# Tuning an antibody Fv against a TFIIB cyclin-like domain

The surface this antibody covers is a largely hydrophobic patch of helices and an adjoining loop, with charged residues at its rim. It belongs to a transcription factor TFIIB cyclin-like domain-containing protein from flowering plants (Mesangiospermae). No measurements enter into this discussion: all structures and outcomes are computed.

Target: MFVWNKSITPCRRSTISVAAAVIYIISQLSDERKLLKDISLATGVAEGTIRNSYKYLYPYVSRLIPSWYAKEEDLKNLSSP

Starting Fv: VH: EVQLQQSGPELVQPGASVKISCKTSGYAFIGLAYHWVKQSHGKSLEWIGGILSVIDVTSYKQSFKDKATLTVDKSSSTAYMELNSLTSEDSAVYYCATPNFLYWGQGTLVTVSA VL: DILLTQSPAILSVSPGERVSFSCRASQSVRKRLHWFQQRINGSPRLLIEYASQSVSGIPSRFSGSGSGTDFTLTINSVESEDIADYYCQQDYSKTVTFGSGTKLEIK

H: and L: mark the binder's heavy and light chains, and unprefixed residues are the target's. Numbering is sequential along each chain.

Initially, CDR-H1 lies against Trp4, Thr15, Val18, Val22 and Leu64, CDR-H2 against Ile23, Ile26, Trp68 and Tyr69, and CDR-H3 against Trp4. The light chain hydrogen-bonds to Ser67 and forms salt bridges with Arg63 and Glu72. This design is the first lead.

## Variant 1

Once H:Ile55 to Phe, L:Tyr50 to Asn and L:Ser56 to Tyr are introduced, predicted binding is neither tighter nor weaker. The new ring keeps Ile26 and trades Tyr69 for Ser27, apparently an even exchange. Both light-chain positions had little contact to lose. The lead stays.

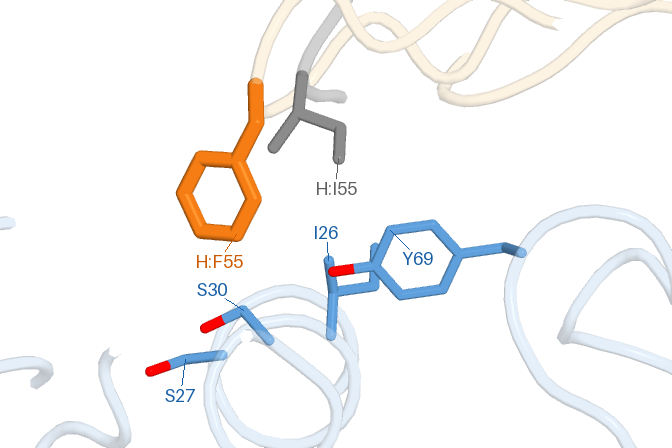
H:Ile55 to Phe near Ile26, Ser27 and Tyr69, with the old side chain gray, the new one orange and target residues blue. The close-ups each come from a single predicted structure, whose polar contacts are dashed; the text goes by what most predictions agree on, which may be fewer bonds.

## Variant 2

With H:Leu52 to Tyr, H:Asn100 to Ser and L:Ser93 to Glu, binding would probably be badly compromised. The original residues engaged the Ile26/Trp68/Tyr69 cluster, Trp4 and Ser67, respectively. Tyrosine might crowd that cluster, but the complex cannot be modelled reliably, so the cause is uncertain. The lead is unchanged.

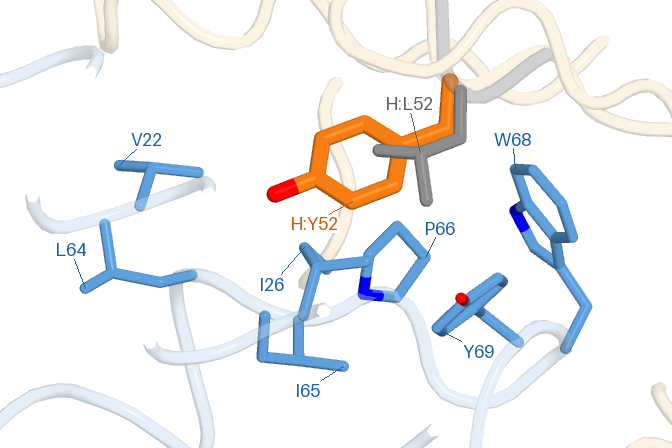
H:Leu52 to Tyr among Ile26, Pro66, Trp68 and Tyr69.

## Variant 3

Changing H:Pro99 to Leu tightens the predicted grip. Proline contacted Trp4, while leucine reaches both Trp4 and Arg63, plausibly because it extends farther and can lie along arginine's aliphatic stem.

The binder shifts, bringing H:Asn100 and H:Leu102 against Arg63 and H:Ala33 against Pro66. H:Leu32 leaves Val22, and L:Ser93 loses its hydrogen bond to Ser67. This becomes the current lead.

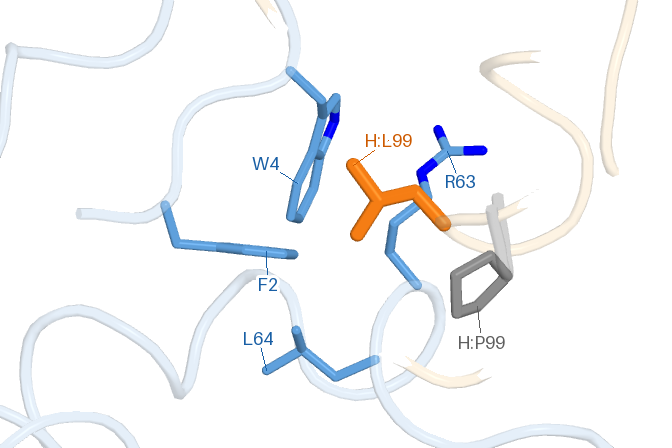
H:Pro99 to Leu beside Trp4 and Arg63.

## Variant 4

Compared with the current lead, H:Leu32 to Asn, H:Val54 to Arg and H:Leu99 to Ile produce looser predicted binding. Position 32 makes no lasting contact either way. H:Arg54 meets Ile26 instead of Ile23, placing a charge by hydrophobic surface. H:Ile99 keeps leucine's partners, but H:Asn100 and H:Leu102 lose Arg63. Either change could contribute, and the set is dropped.

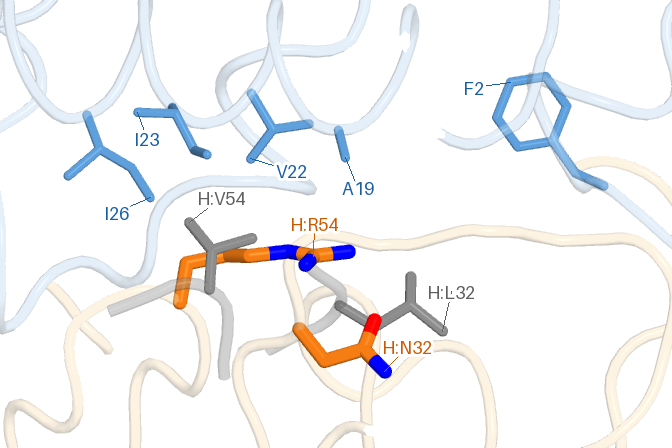
H:Val54 to Arg and H:Leu32 to Asn, with Val22, Ile23 and Ile26.

## Variant 5

For H:Ile51 to Pro, H:Leu52 to Val and H:Asn100 to Asp, the predicted change in binding is a large decrease. No dependable complex emerges. Proline may distort CDR-H2, and valine may be too short to span Ile26, Trp68 and Tyr69. Even a negative charge near Arg63 does not rescue the combination, which is discarded.

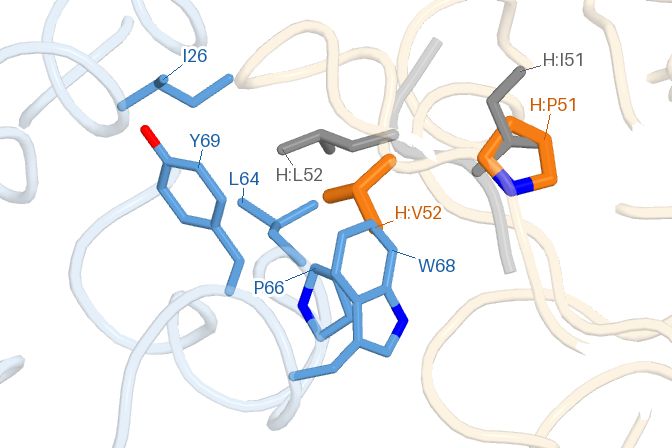
H:Leu52 to Val and H:Ile51 to Pro, overlaid on the earlier pose near Ile26, Trp68 and Tyr69.

## Variant 6

Once H:Ala28 to Phe, H:Gly31 to Ile and L:Asp91 to Ser are in place, predicted affinity is about the same. Two marginal positions now engage: H:Phe28 meets Val18, and H:Ile31 meets Val18, Val22 and Leu64. However, the hydrogen bond from L:Asp91 to Ser67 disappears. As the binder shifts, H:Phe29 loses Val18, H:Leu52 loses Ile26 and H:Ile55 loses Tyr69. Gains and losses seem to cancel, and the lead stays.

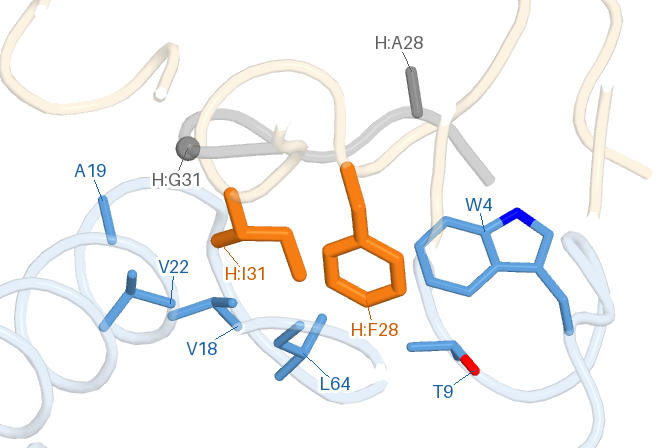
H:Gly31 to Ile and H:Ala28 to Phe near Val18, Val22 and Leu64.

## Variant 7

Mutating H:Val54 to Leu would probably leave binding essentially untouched. Leucine adds Ala19 and Val22 to valine's Ile23 contact, while H:Leu102 loses Arg63. Broader local contact need not improve the whole interface, and the mutation is not kept here.

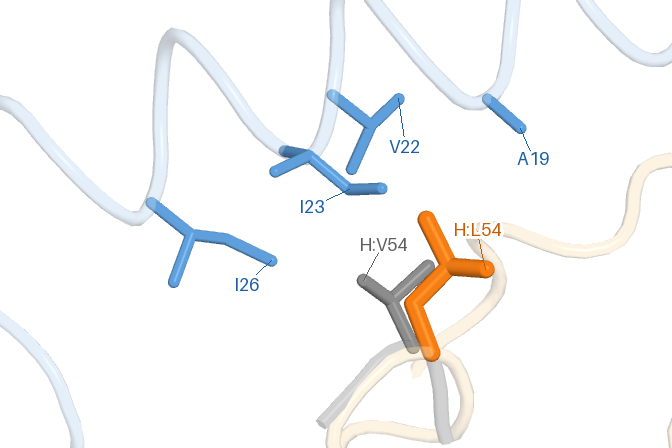
H:Val54 to Leu beside Ala19, Val22 and Ile23.

## Variant 8

Combining H:Val54 to Leu, H:Val57 to Ala and L:Arg32 to Asn tightens the modelled grip. Position 54 moves from Ile23 to Val22, the smaller H:Ala57 still contacts Trp68, and the L:Arg32 salt bridge to Glu72 is lost. These contacts do not explain the gain. Since H:Leu54 alone was neutral, the other mutations probably contribute. All three enter the current lead.

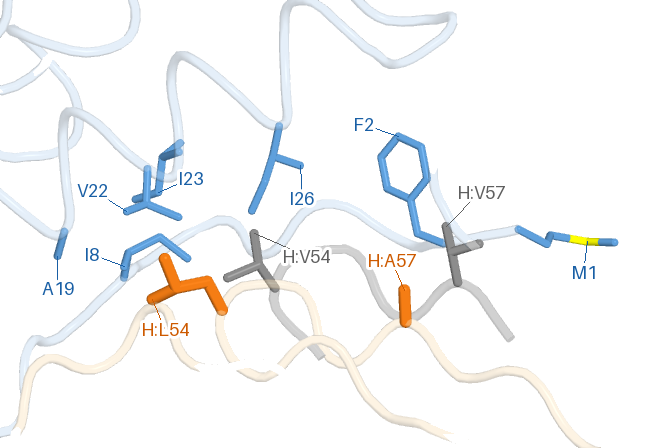
H:Val54 to Leu and H:Val57 to Ala, with Ala19, Val22 and Ile23.

## Variant 9

H:Ala28 to Phe, H:Phe29 to Thr and H:Gly31 to Ile produce tighter predicted binding than the current lead. Position 29 gives up Val18 and Leu64, but H:Ile31 covers both, plus Trp4 and Val22. H:Phe28 lies against Ile8, Arg13, Thr15 and Val18. In the shifted pose, H:Tyr27 also reaches Asn5 and Thr9, and L:Ser56 reaches Met1.

Removing the ring at 29 may make room for its enlarged neighbors. Variant 6 kept that ring but differed elsewhere too, so this remains an inference. All three mutations carry forward.

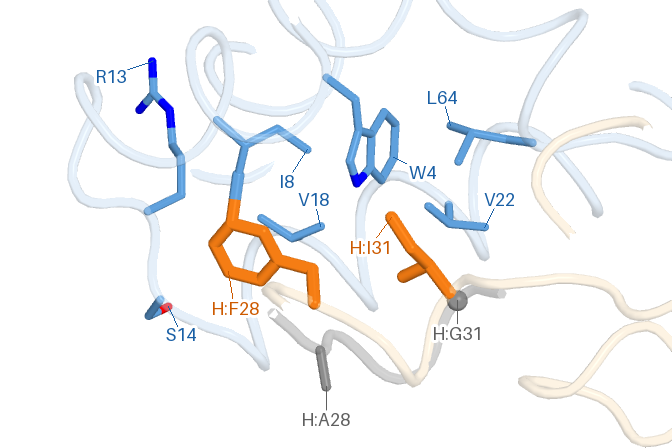
H:Ala28 to Phe and H:Gly31 to Ile near Trp4, Ile8, Val18 and Val22, with the old binder overlaid on the new pose.

## Variant 10

For H:Leu52 to Met, H:Asn100 to Gln and L:Asp91 to Ser, the expected change in binding is negligible. Flexible methionine keeps leucine's partners and adds Pro66. The longer H:Gln100 reaches Arg63 and Pro66 and hydrogen-bonds to Ser67, perhaps replacing the bond lost with L:Asp91. Meanwhile, H:Tyr27 loses Asn5 and Thr9, and H:Phe28 loses Ile8. The lead holds.

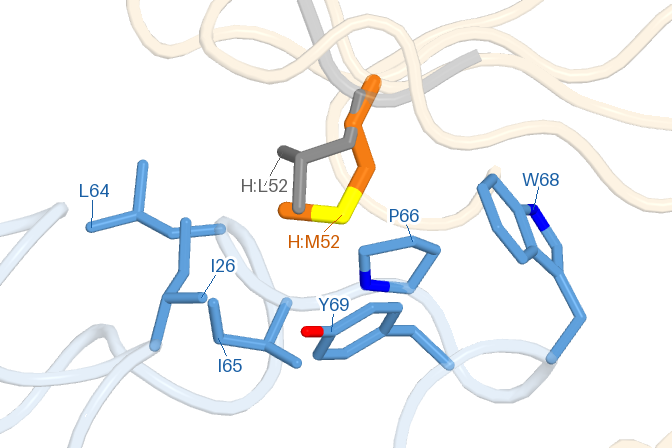
H:Leu52 to Met among Ile26, Pro66, Trp68 and Tyr69.

## Variant 11

Once H:Ile31 to Asp, H:Leu54 to Val and H:Leu99 to Pro are introduced, the Fv is predicted to be a much weaker binder. Its placement becomes unreliable. Valine and proline both worked in the starting complex, which casts suspicion on putting a charge among Trp4, Val18, Val22 and Leu64, though the reversions may add to the loss. None is kept.

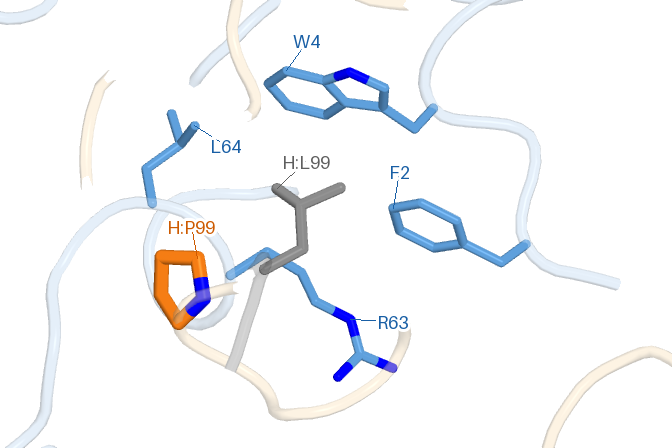
H:Leu99 to Pro, overlaid on the earlier pose beside Trp4 and Arg63.

## Variant 12

With H:Phe28 to Tyr, H:Leu99 to Gln and L:Tyr92 to Ile, binding would probably be severely compromised. The binder shifts, and H:Tyr28 abandons phenylalanine's site for Met1. Polar H:Gln99 loses Trp4 and only grazes Arg63, while H:Ile31 loses Trp4 and Val18. L:Tyr92 had only brushed Lys71, so added polarity at the two heavy-chain sites is the likelier cause. The lead stays.

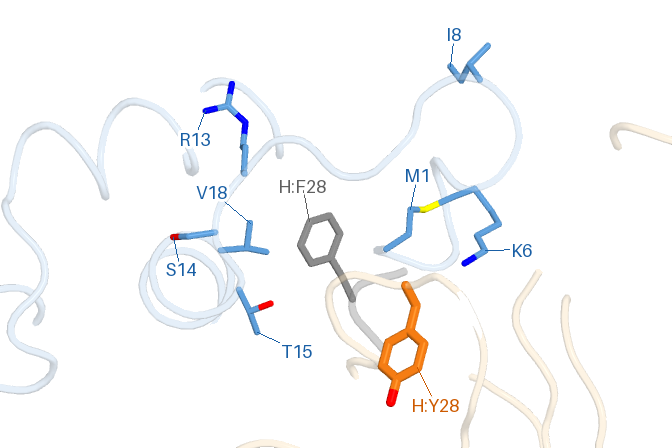
H:Phe28 to Tyr, with Met1, Ile8, Arg13, Thr15 and Val18.

## Variant 13

Changing H:Tyr34 to Phe keeps the predicted grip about as it was. Neither ring has a lasting contact with the target, so the hydroxyl appears dispensable, although H:Tyr27 loses Thr9. The lead retains tyrosine.

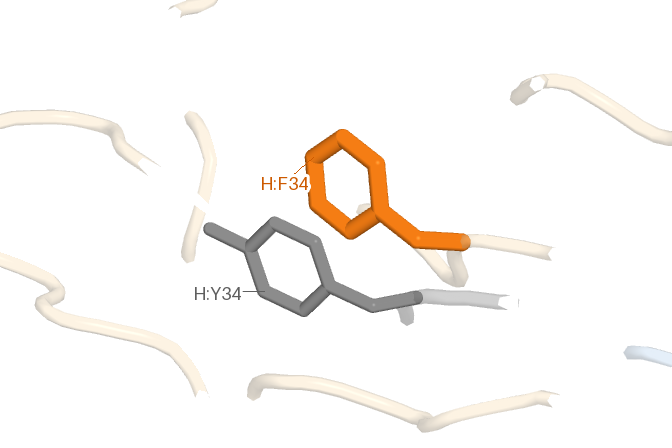
H:Tyr34 to Phe, with no target residue close enough to draw.

## Variant 14

H:Ile51 to Trp produces looser predicted binding than the current lead. Both side chains only skim Trp68. H:Leu54 gains Ile26, but H:Tyr27 loses Asn5 and H:Phe28 loses Ile8 and Arg13. The bulky ring may disturb neighboring CDR-H1 indirectly. Isoleucine stays.

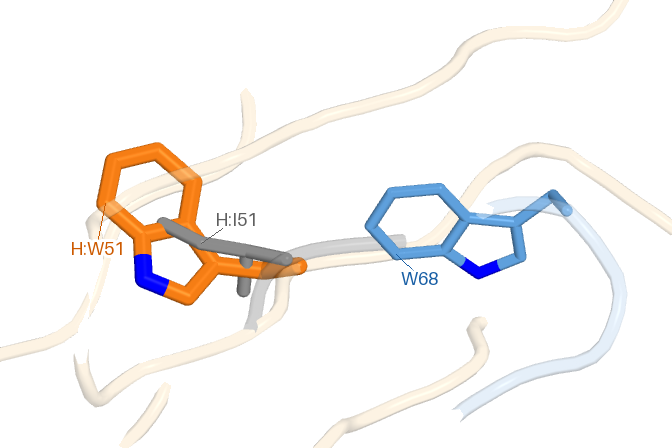
H:Ile51 to Trp near Trp68.

## Variant 15

For H:Ile51 to Met, H:Leu99 to Tyr and H:Leu102 to Asp, the predicted change is a steep drop in binding. The leucines had lain against Arg63, with H:Leu99 also on Trp4 and H:Leu102 on Phe2. Added bulk and charge may suit those surfaces poorly, but without a trustworthy complex the effects cannot be separated. The set is dropped.

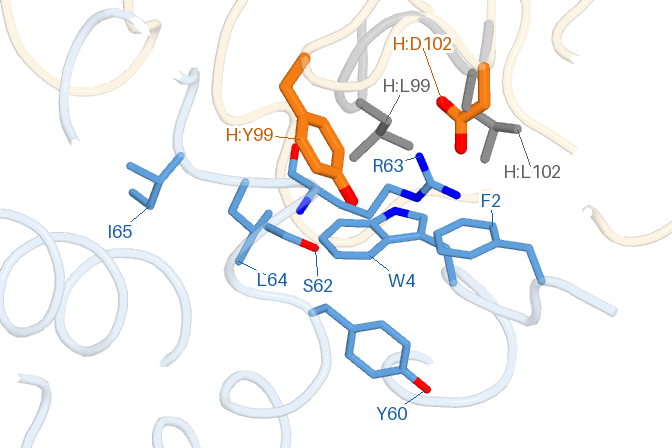
H:Leu99 to Tyr and H:Leu102 to Asp, overlaid on the earlier pose near Phe2, Trp4 and Arg63.

## Variant 16

Once H:Ile31 to Thr, H:Gly50 to Arg and H:Leu99 to Gln are made, the Fv is expected to bind far more weakly. No convincing arrangement is found. Both residues flanking Trp4 become polar, and a long, charged side chain replaces glycine near Trp68. Any of these could be responsible. The lead is unchanged.

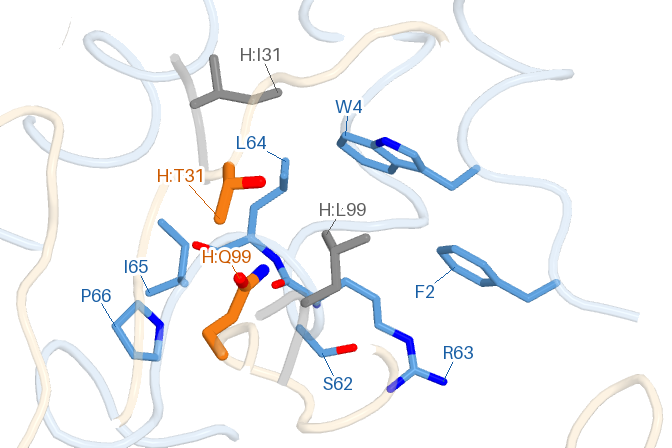
H:Ile31 to Thr and H:Leu99 to Gln, overlaid on the earlier pose near Trp4, Arg63 and Leu64.

## Variant 17

With H:Phe28 to Ala, H:Ile31 to Gly and H:Leu54 to Val, binding would probably be greatly compromised. H:Ala28 loses all steady contact and H:Gly31 only brushes Val22 and Leu64, while H:Val54 still meets Ile23 and gains Ile26. These are starting residues, but H:Phe29 is no longer there to cover Val18 and Leu64, which likely leaves that patch underfilled. The reversions are not kept.

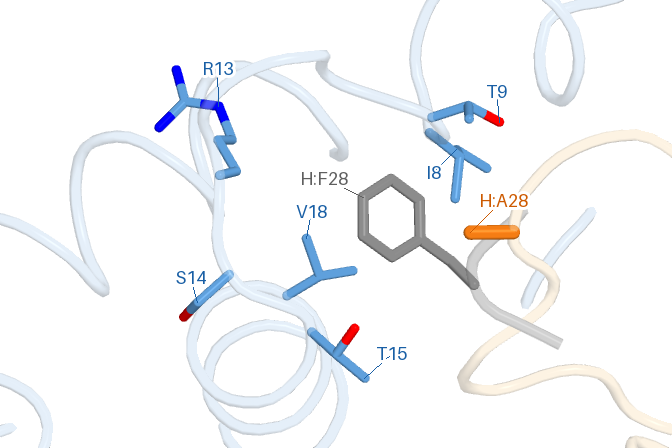
H:Phe28 to Ala near Ile8, Arg13, Thr15 and Val18.

## The resulting design

Variant 9 is the best overall, with a confidently modelled interface and far better predicted binding than the start. It carries H:Phe28, H:Thr29, H:Ile31, H:Leu54, H:Ala57, H:Leu99 and L:Asn32.

Final Fv: VH: EVQLQQSGPELVQPGASVKISCKTSGYFTIILAYHWVKQSHGKSLEWIGGILSLIDATSYKQSFKDKATLTVDKSSSTAYMELNSLTSEDSAVYYCATLNFLYWGQGTLVTVSA VL: DILLTQSPAILSVSPGERVSFSCRASQSVRKNLHWFQQRINGSPRLLIEYASQSVSGIPSRFSGSGSGTDFTLTINSVESEDIADYYCQQDYSKTVTFGSGTKLEIK

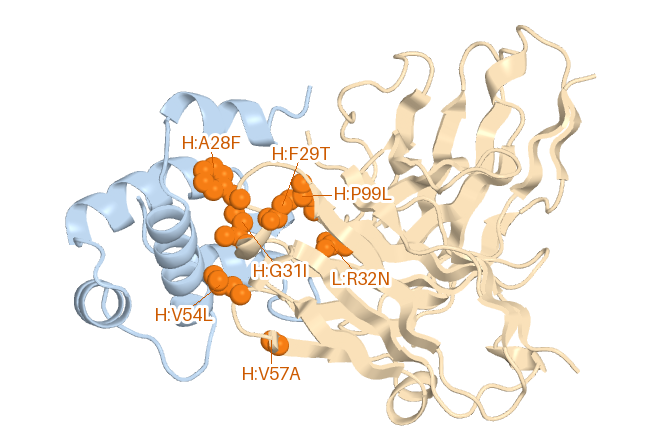
The final complex, with the target pale blue, the binder pale orange and side chains that differ from the start as orange spheres.

## What this target wants

The predictions favor hydrophobic coverage from all three heavy-chain loops. In CDR-H1, that means phenylalanine at H:28 against Ile8 and Val18, isoleucine at H:31 between Trp4, Val22 and Leu64, and a smaller residue at H:29, supported as a set. In CDR-H2, leucine or methionine at H:52 spans Ile26, Trp68 and Tyr69, with aliphatic neighbors at H:54 and H:55. In CDR-H3, leucine at H:99 bridges Trp4 and Arg63, the only gain traced to a single mutation.

At the rim, the modelled complex keeps salt bridges from L:Glu49 to Arg63 and L:Arg30 to Glu73, plus a hydrogen bond from L:Asp91 to Ser67. The salt bridge to Glu72 appears expendable.

The predictions disfavor tryptophan at H:51 and, on evidence from combined mutations only, polar or charged residues at H:31, H:54, H:99 and H:102, tyrosine at H:28, tyrosine or valine at H:52, and stripping CDR-H1 of its large hydrophobic side chains.